Nanobody design against an S24 family peptidase from Methylosinus

The binder covered a patch of the Methylosinus S24 family peptidase where a short helix lay beside strands and loops, mixing greasy side chains with charged ones. Every structure and outcome here came from computation, and none from a laboratory measurement.

Target: MGFNGKTRAATPDAAQLIRSTGFSMAPTIADRALIMVDRFSRDVVDGEIYVVSLGDEVRIKRVHKAISGKITLESDNDDKRLFPDEELSPADSMQLRVRGRAFWTEKEL

Starting nanobody: QVQLQESGGGLVEAGGSLRLSCLGSGLIGSFILLGWFRQAPGKEREFVASILTVDDETNYADSVKGRFTISRDNAKNTVYLQMSSLKPEDTAVYYCAGLSSSLISVWGQGTQVTVSS

Structure prediction before any mutation:
């Protein structure tokens, strides 16, 4: 809803195109949609969408930073049995790598 | 960016105690989470302990619960790991880590702890 067209501008060297897989961010990001990623984000903005990795697993999730300091990865898909939100353990929080902010995705016509 | 430097490692006999310190080059209170990890030769780095800076809530790996205590002293800008009842399997390089509000992890260079039987 506020995802596309509301992001800060990225320089050409900061932007990267990737292709999503799966339905965890539907309808915000469709399966196999192209996504543009700003790799030069200094601060995670609460509630924005990021490409993140834990170990070898790369994910696209909405990141929440609670006032307590706890981190939650939200799936935008409302089917929470298949696509639950994940409150990270302290161990996972320390090992999380934020790869960049997703600021644009293609739409199906 | 705040840098982290560990100290206090060394050789200690099984059953002994050791306190590790982690000094920040800037305010460690600026991290949202501080912690200790360890890595034994040929193994993956594993979580040991963490402390949230907002309320000092602590968390521990099951393997160290009851034996290790994480704490911090903001006046000294230092995070501690008090280790007691040490076992040979605690032998590892111990790393201090901090998670910034930008969700960037900062890691120290590590300090060796060796527990002999």
């Amino acid at each position: 809803m506020g995802f596309n067209g509301k992001t800060r501008a990225a320089t050409p060297d900061a932007a990267q195109l990737i292709r999503s897989t799966g339905f965890s961010m539907a309808p915000t990001i469709a399966d196999r949609a192209l996504i543009m990623v700003d790799r030069f984000s200094r601060d995670v903005v609460d509630g924005e969408i990021y490409v993140v990795s834990l170990g070898d697993e790369v994910r696209i999730k909405r990141v929440h930073k609670a006032i307590s300091g706890k981190i939650t990865l939200e799936s935008d898909n409302d089917d929470k049995r298949l696509f639950p939100d994940e409150e990270l353990s302290p161990a996972d929080s320390m090992q999380l790598r934020v790869r960049g902010r997703a600021f644009w995705t293609e739409k199906e016509l | 960016q705040v840098q982290l430097q560990e100290s206090g490692g060394g050789l200690v006999e099984a059953g002994g105690s050791l306190r590790l310190s982690c000094l920040g080059s800037g305010l460690i209170g600026s991290f949202i989470l501080l912690g200790w990890f360890r890595q034994a030769p040929g193994k993956e780095r594993e979580f040991v302990a963490s402390i949230l800076t907002v309320d000092d809530e602590t968390n521990y790996a099951d393997s160290v619960k009851g034996r290790f205590t994480i704490s911090r002293d903001n006046a000294k800008n230092t995070v501690y790991l008090q280790m007691s009842s040490l076992k040979p399997e605690d032998t590892a390089v111990y790393y201090c880590a901090g998670l910034s509000s930008s969700l960037i992890s900062v890691w120290g260079q590590g300090t060796q702890v060796t527990v002999s039987s």

Residues are numbered sequentially along each chain, without an antibody scheme. At the start, the binder's CDR1, CDR3 and framework met the target helix from P90 to Q95. CDR2 reached target S68, G69 and K70, while CDR3 extended to target R42, D43, V44 and K65. Each trial was compared with the best design so far, called the working design.

Trial 1. V54A, in CDR2, presumably made the binder superior to the starting design, and it was kept. Alanine rested against target S68 as valine had, while binder L52 gained contact with target K70 and binder L99 with target M94. The smaller side chain may have let the binder settle closer.

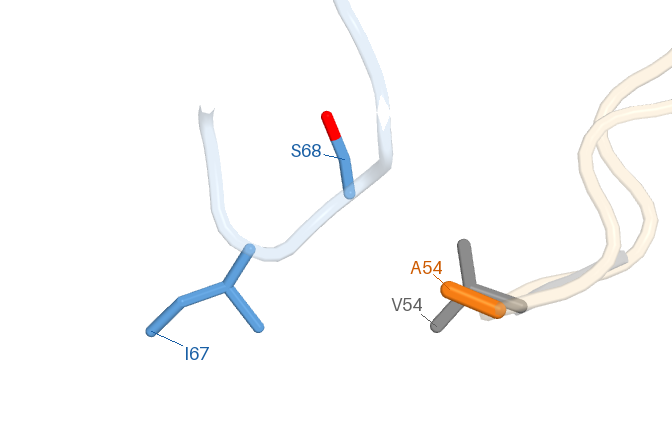
V54A beside target I67 and S68, with the old side chain gray, the new one orange and target residues blue. Here and below, any dashes link polar atoms that lie close in one sampled model; a bond that most other predictions lack is treated as absent in the text.

Trial 2. With D55N in CDR2 and G98R and L103A in CDR3, the binder appeared to bind far less tightly. Binder D55 had grazed target S68, G98 had grazed target M94, and L103 had nestled against target V44, K65, I71 and V98. No reliable complex emerged, and blame could not be assigned to one swap.

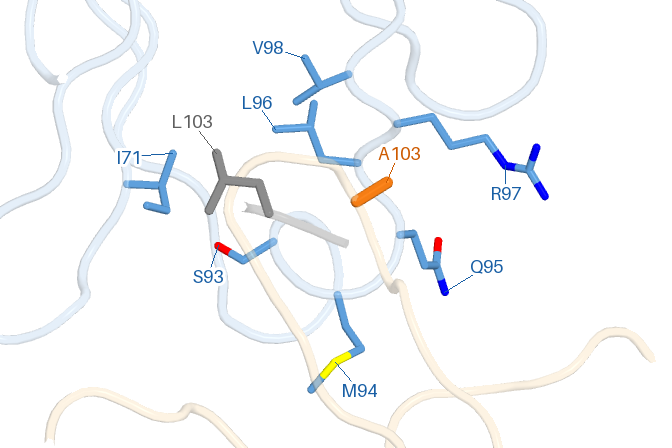
L103A, overlaid on the earlier pose, near target I71, M94 and V98.

Trial 3. If A97P, S101V and L103F were made in CDR3, binding would probably be severely compromised. Binder A97 had touched target M94, and S101 had made a backbone hydrogen bond to target K65. The variant's placement was uncertain. Proline's rigidity or the added bulk could have disturbed the loop.

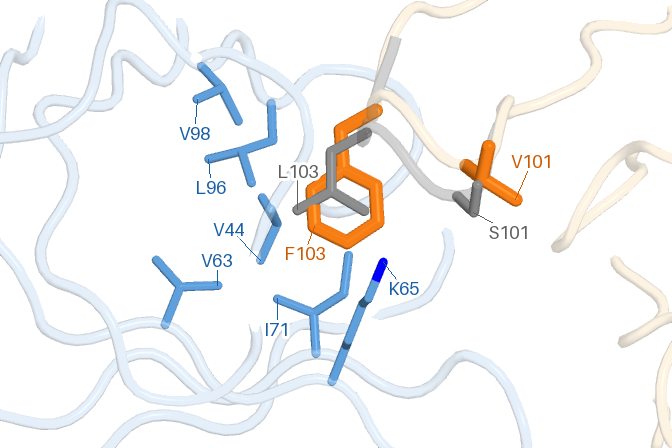
L103F and S101V near target V44, K65 and I71.

Trial 4. Predicted binding after L33V, in CDR1, was reduced. Leucine had spanned target P90 and M94, whereas valine reached only M94. Binder F47, L52 and A97 also lost contacts, although F37 gained one with target Q95. Valine seemed too short to cover this nonpolar face of the helix.

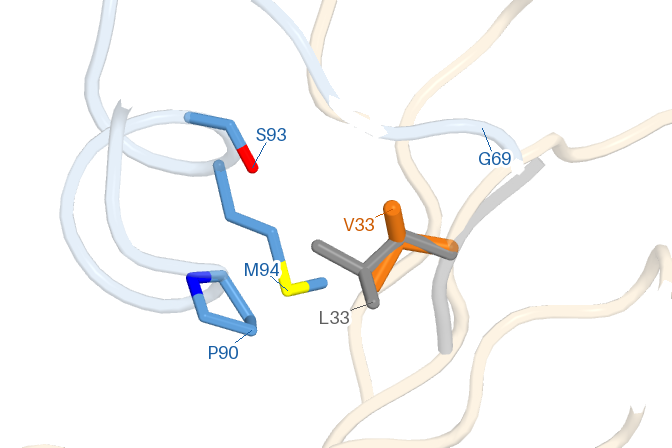
L33V facing target P90 and M94.

Trial 5. L103V was likely a wash. Valine held on to target V44 and K65 but gave up I71 and V98. Next door, binder S102 traded a hydrogen bond to the backbone of target R42 for backbone pairing with target V44. Leucine's longer reach was either dispensable or offset by these shifts.

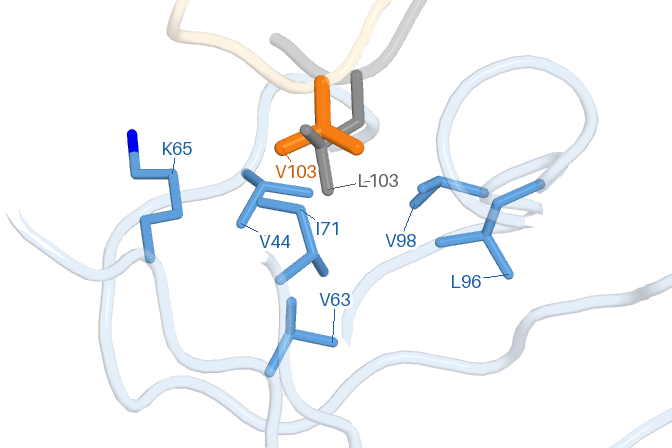
L103V among target V44, K65, I71 and V98.

Trial 6. The computed effect of L33S on binding was detrimental. Serine lost target P90 and only brushed M94, and binder A97 and W107 lost their contacts with that methionine too. A small polar group was presumably a poor replacement for leucine against these greasy side chains.

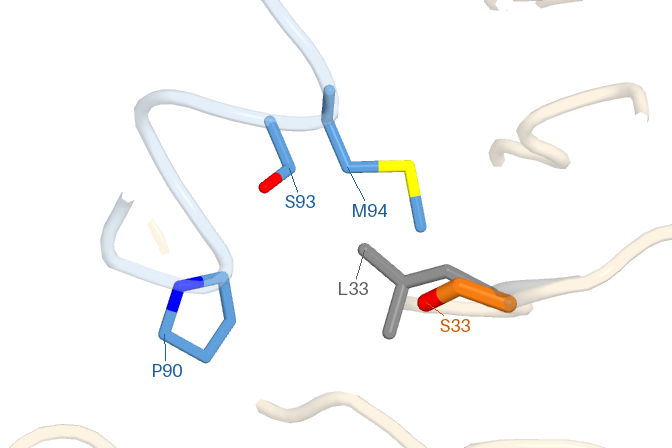
L33S near target P90, S93 and M94.

Trial 7. L33I presumably left the binder on par with the working design, and leucine stayed. Isoleucine touched both target P90 and M94. The surrounding contacts shifted just as they had with valine, which suggested that valine's real shortcoming was its failure to reach P90.

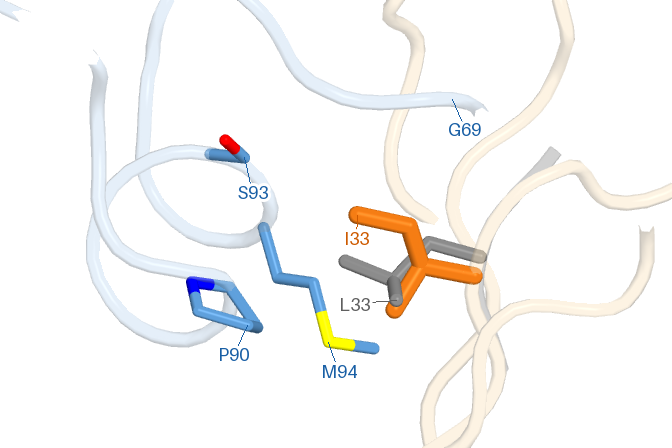
L33I facing target P90 and M94.

Trial 8. With S50G in CDR2 and L99I and S105G in CDR3, binding appeared much weaker. Binder S50 had lain against target P90, L99 against target S93 and M94, and S105 had hydrogen-bonded to the M94 backbone. All these swaps altered contacts with the helix, but without a trustworthy model their effects could not be separated.

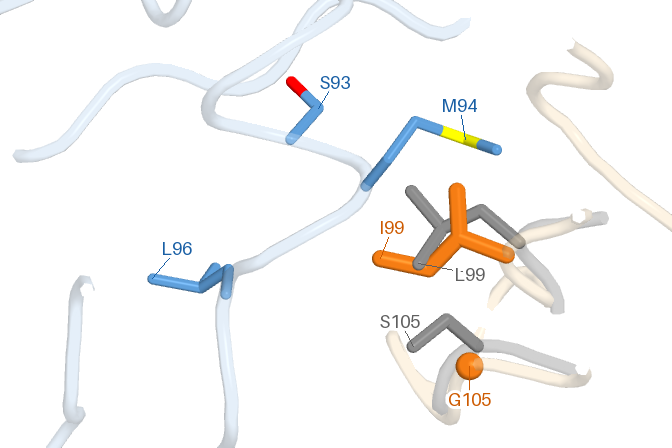
L99I and S105G near target S93, M94 and L96.

Trial 9. G98E would probably compromise binding badly. Glycine had only skimmed target M94, yet glutamate left no convincing complex. The position may have lacked room for a long, charged side chain, or needed glycine's backbone freedom. Either would also fit trial 2, which included arginine here.

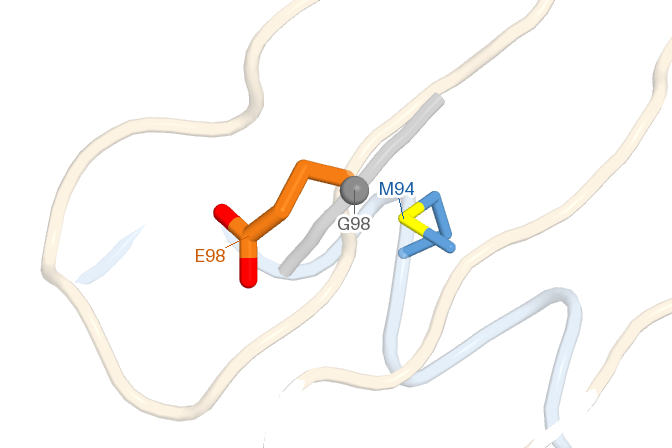
G98E, overlaid on the earlier pose, beside target M94.

Trial 10. Binding after D55A, A97S and S102Q was tentatively unchanged, and the swaps were not kept. Binder A55 lost the faint touch on target S68, while S97 still met target M94. Binder Q102 retained the hydrogen bond to target D43 and leaned on R42 instead of bonding to its backbone. Most contacts thus survived in some form.

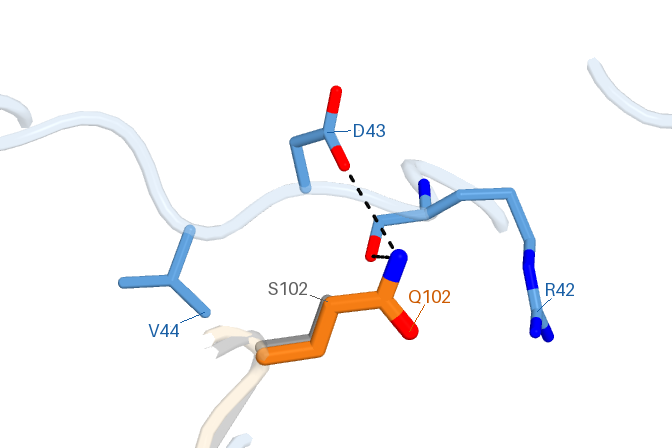
S102Q beside target R42, D43 and V44.

Trial 11. L52Y, in CDR2, was likely an improvement, and it joined V54A in the working design. Tyrosine preserved leucine's contacts with target G69 and K70 and added P90. Aromatic rings sit well against proline, and bridging loop and helix may have outweighed losing binder L99's contact with target M94 and binder S102's bond to target R42.

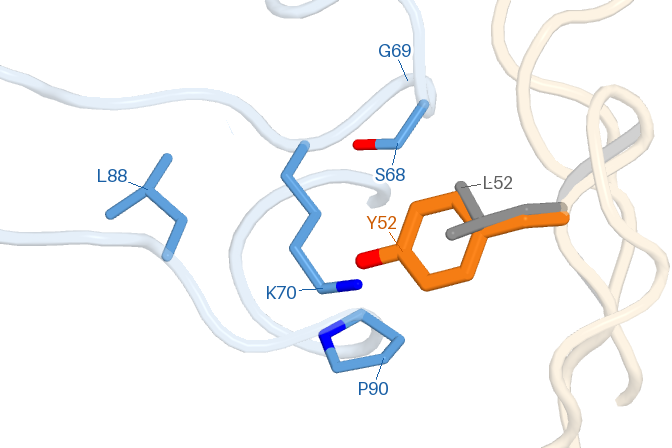
L52Y among target G69, K70 and P90.

Trial 12. The predicted effect of L33I, S102V and I104R together was favorable, and all were carried forward. Binder I33 still covered target P90 and M94. Binder position 102, by now only loosely engaged, lay against target D43 as valine and paired its backbone with target V44. Binder I104 had made no lasting contact, whereas arginine formed a salt bridge with the acidic D43. Since L33I alone had been neutral earlier, the gain plausibly came from CDR3, though neither swap there was tested alone.

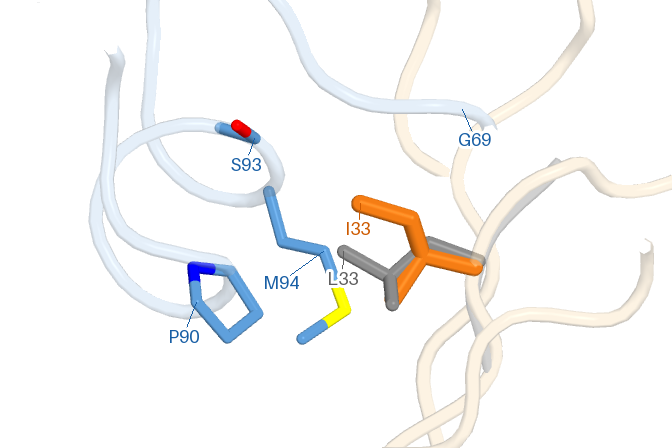
L33I near target G69, P90 and M94.

Trial 13. S105G presumably left binding level with the working design, which kept its serine. Glycine gave up the hydrogen bond to the backbone of target M94, so that bond seemed to be worth little. In hindsight, S50G and L99I became the likelier culprits in trial 8.

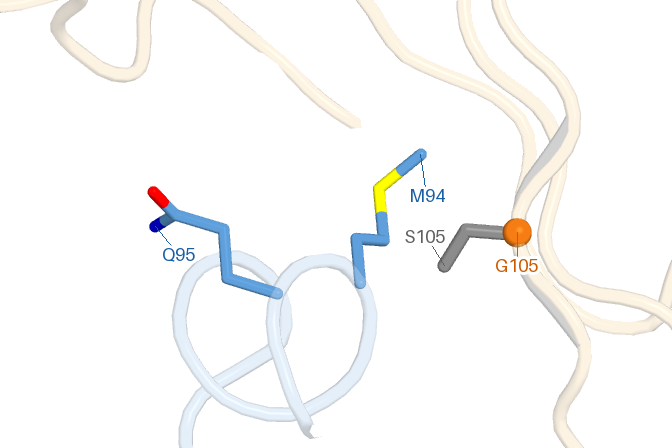
S105G beside target M94 and Q95.

Trial 14. With I32N, I33F and A97M, the binder appeared to hold the target far more weakly. Binder I32 had touched target G69, I33 had covered target P90 and M94, and A97 had lain just within reach of M94. No dependable arrangement was found. Crowding around the methionine was one possibility, and the polar residue facing G69 was another.

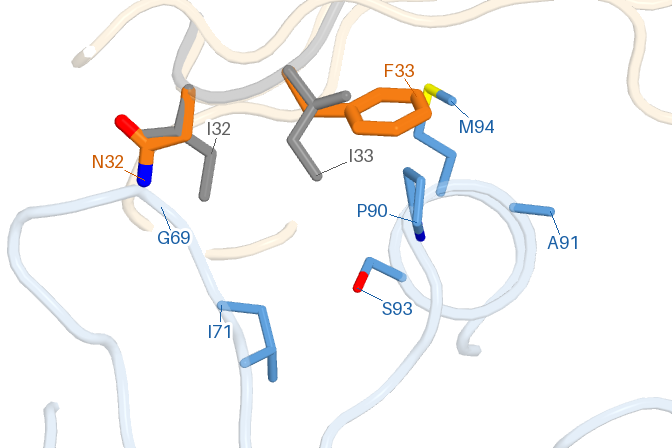
I33F and I32N, overlaid on the earlier pose, near target G69, P90 and M94.

Trial 15. I33G would probably weaken binding greatly. Glycine lost target P90 and scarcely reached M94. Binder S50 also left P90, although F47 regained it. As with valine and serine, shortening this residue seemed to leave the helix poorly covered, and removing the side chain cost the most.

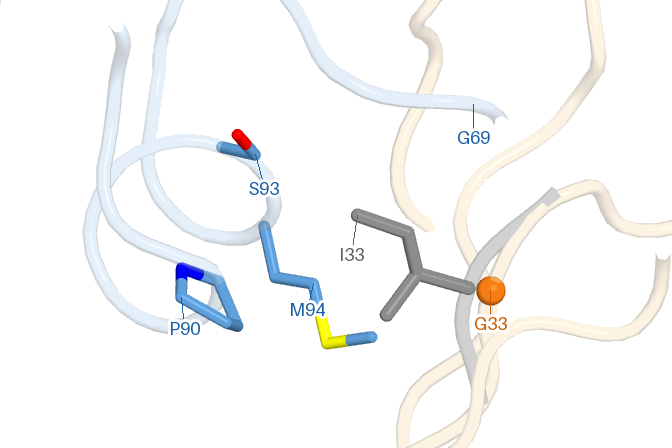
I33G facing target P90 and M94.

Trial 16. Predicted binding after G35D was sharply reduced. Binder G35 had sat at the margin of target M94, and the aspartate variant could not be placed with confidence. As at binder position 98, a light contact may have reflected a tight space, ill suited to a charged side chain.

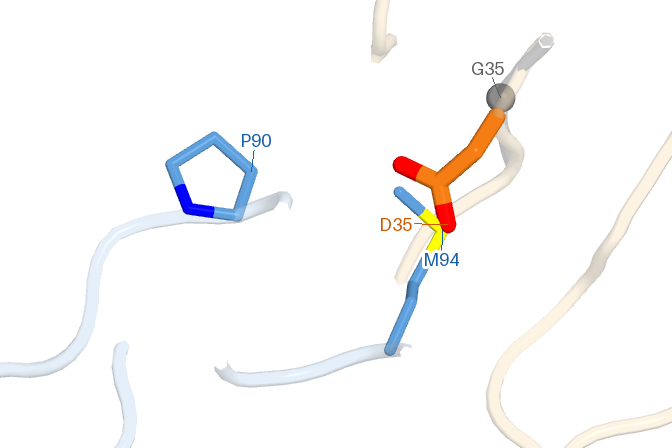
G35D, overlaid on the earlier pose, near target P90 and M94.

Trial 17. The combination of I32T, N59Y and L99G was likely a major setback. The original residues had met target G69, P90, and S93 with M94, respectively. No credible complex remained to show which change mattered, although glycine at 99 removed a sizeable nonpolar group from the helix.

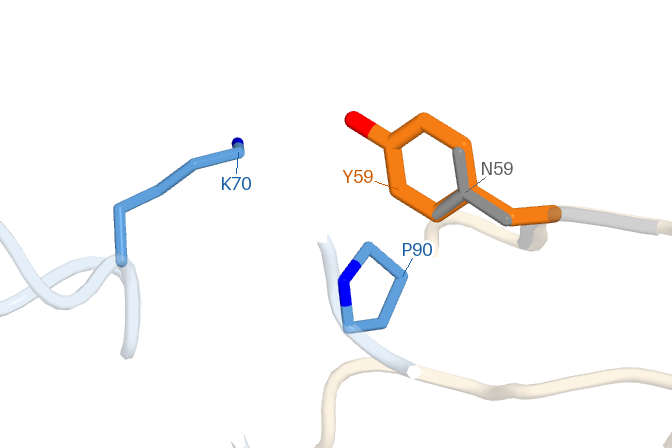
N59Y, overlaid on the earlier pose, near target K70 and P90.

Trial 18. The computed effect of L99Y was strongly detrimental. Leucine had fitted against target S93 and M94, while tyrosine gave no well-defined complex. Isoleucine and glycine here had also accompanied large losses, albeit with other swaps, so the site may have depended on leucine's particular size and shape.

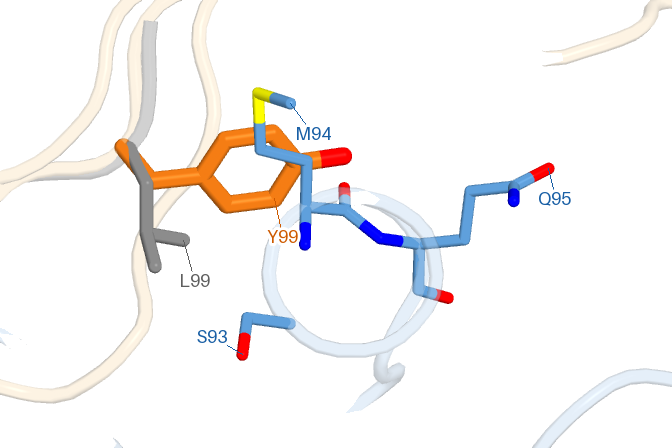
L99Y, overlaid on the earlier pose, near target S93, M94 and Q95.

The best design was that of trial 12, carrying L33I, L52Y, V54A, S102V and I104R. It was predicted to bind far better than the starting nanobody, with a confidently modelled interface.

Final nanobody: QVQLQESGGGLVEAGGSLRLSCLGSGLIGSFIILGWFRQAPGKEREFVASIYTADDETNYADSVKGRFTISRDNAKNTVYLQMSSLKPEDTAVYYCAGLSSVLRSVWGQGTQVTVSS

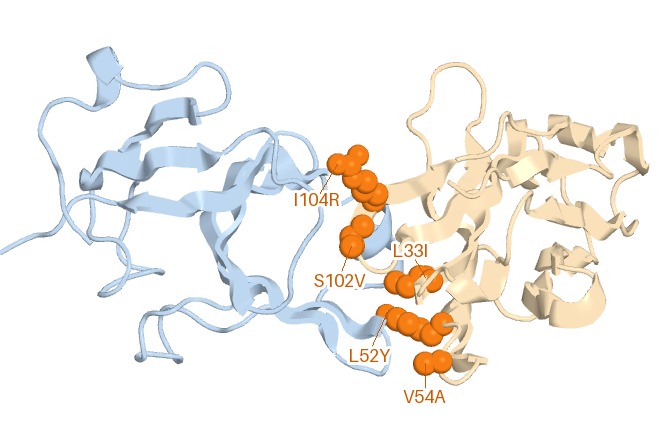
The whole final complex, with the target pale blue, the binder pale orange and the changed side chains as orange spheres.

Overall, the predictions favored close nonpolar coverage of target P90 and M94, with leucine or isoleucine at binder position 33 and leucine at 99, flanked by framework F37 and F47. In CDR2, they favored tyrosine at 52, linking target G69 and K70 to P90, and a small alanine at 54. Binder E57 retained its salt bridge to target K70, though it was never varied. In CDR3, they favored valine at 102 together with arginine at 104 against target D43, and accepted leucine or valine at 103 against target V44 and K65. They argued against shortening binder residue 33, putting tyrosine at 99, or replacing binder G35 or G98 with acidic residues beside target M94.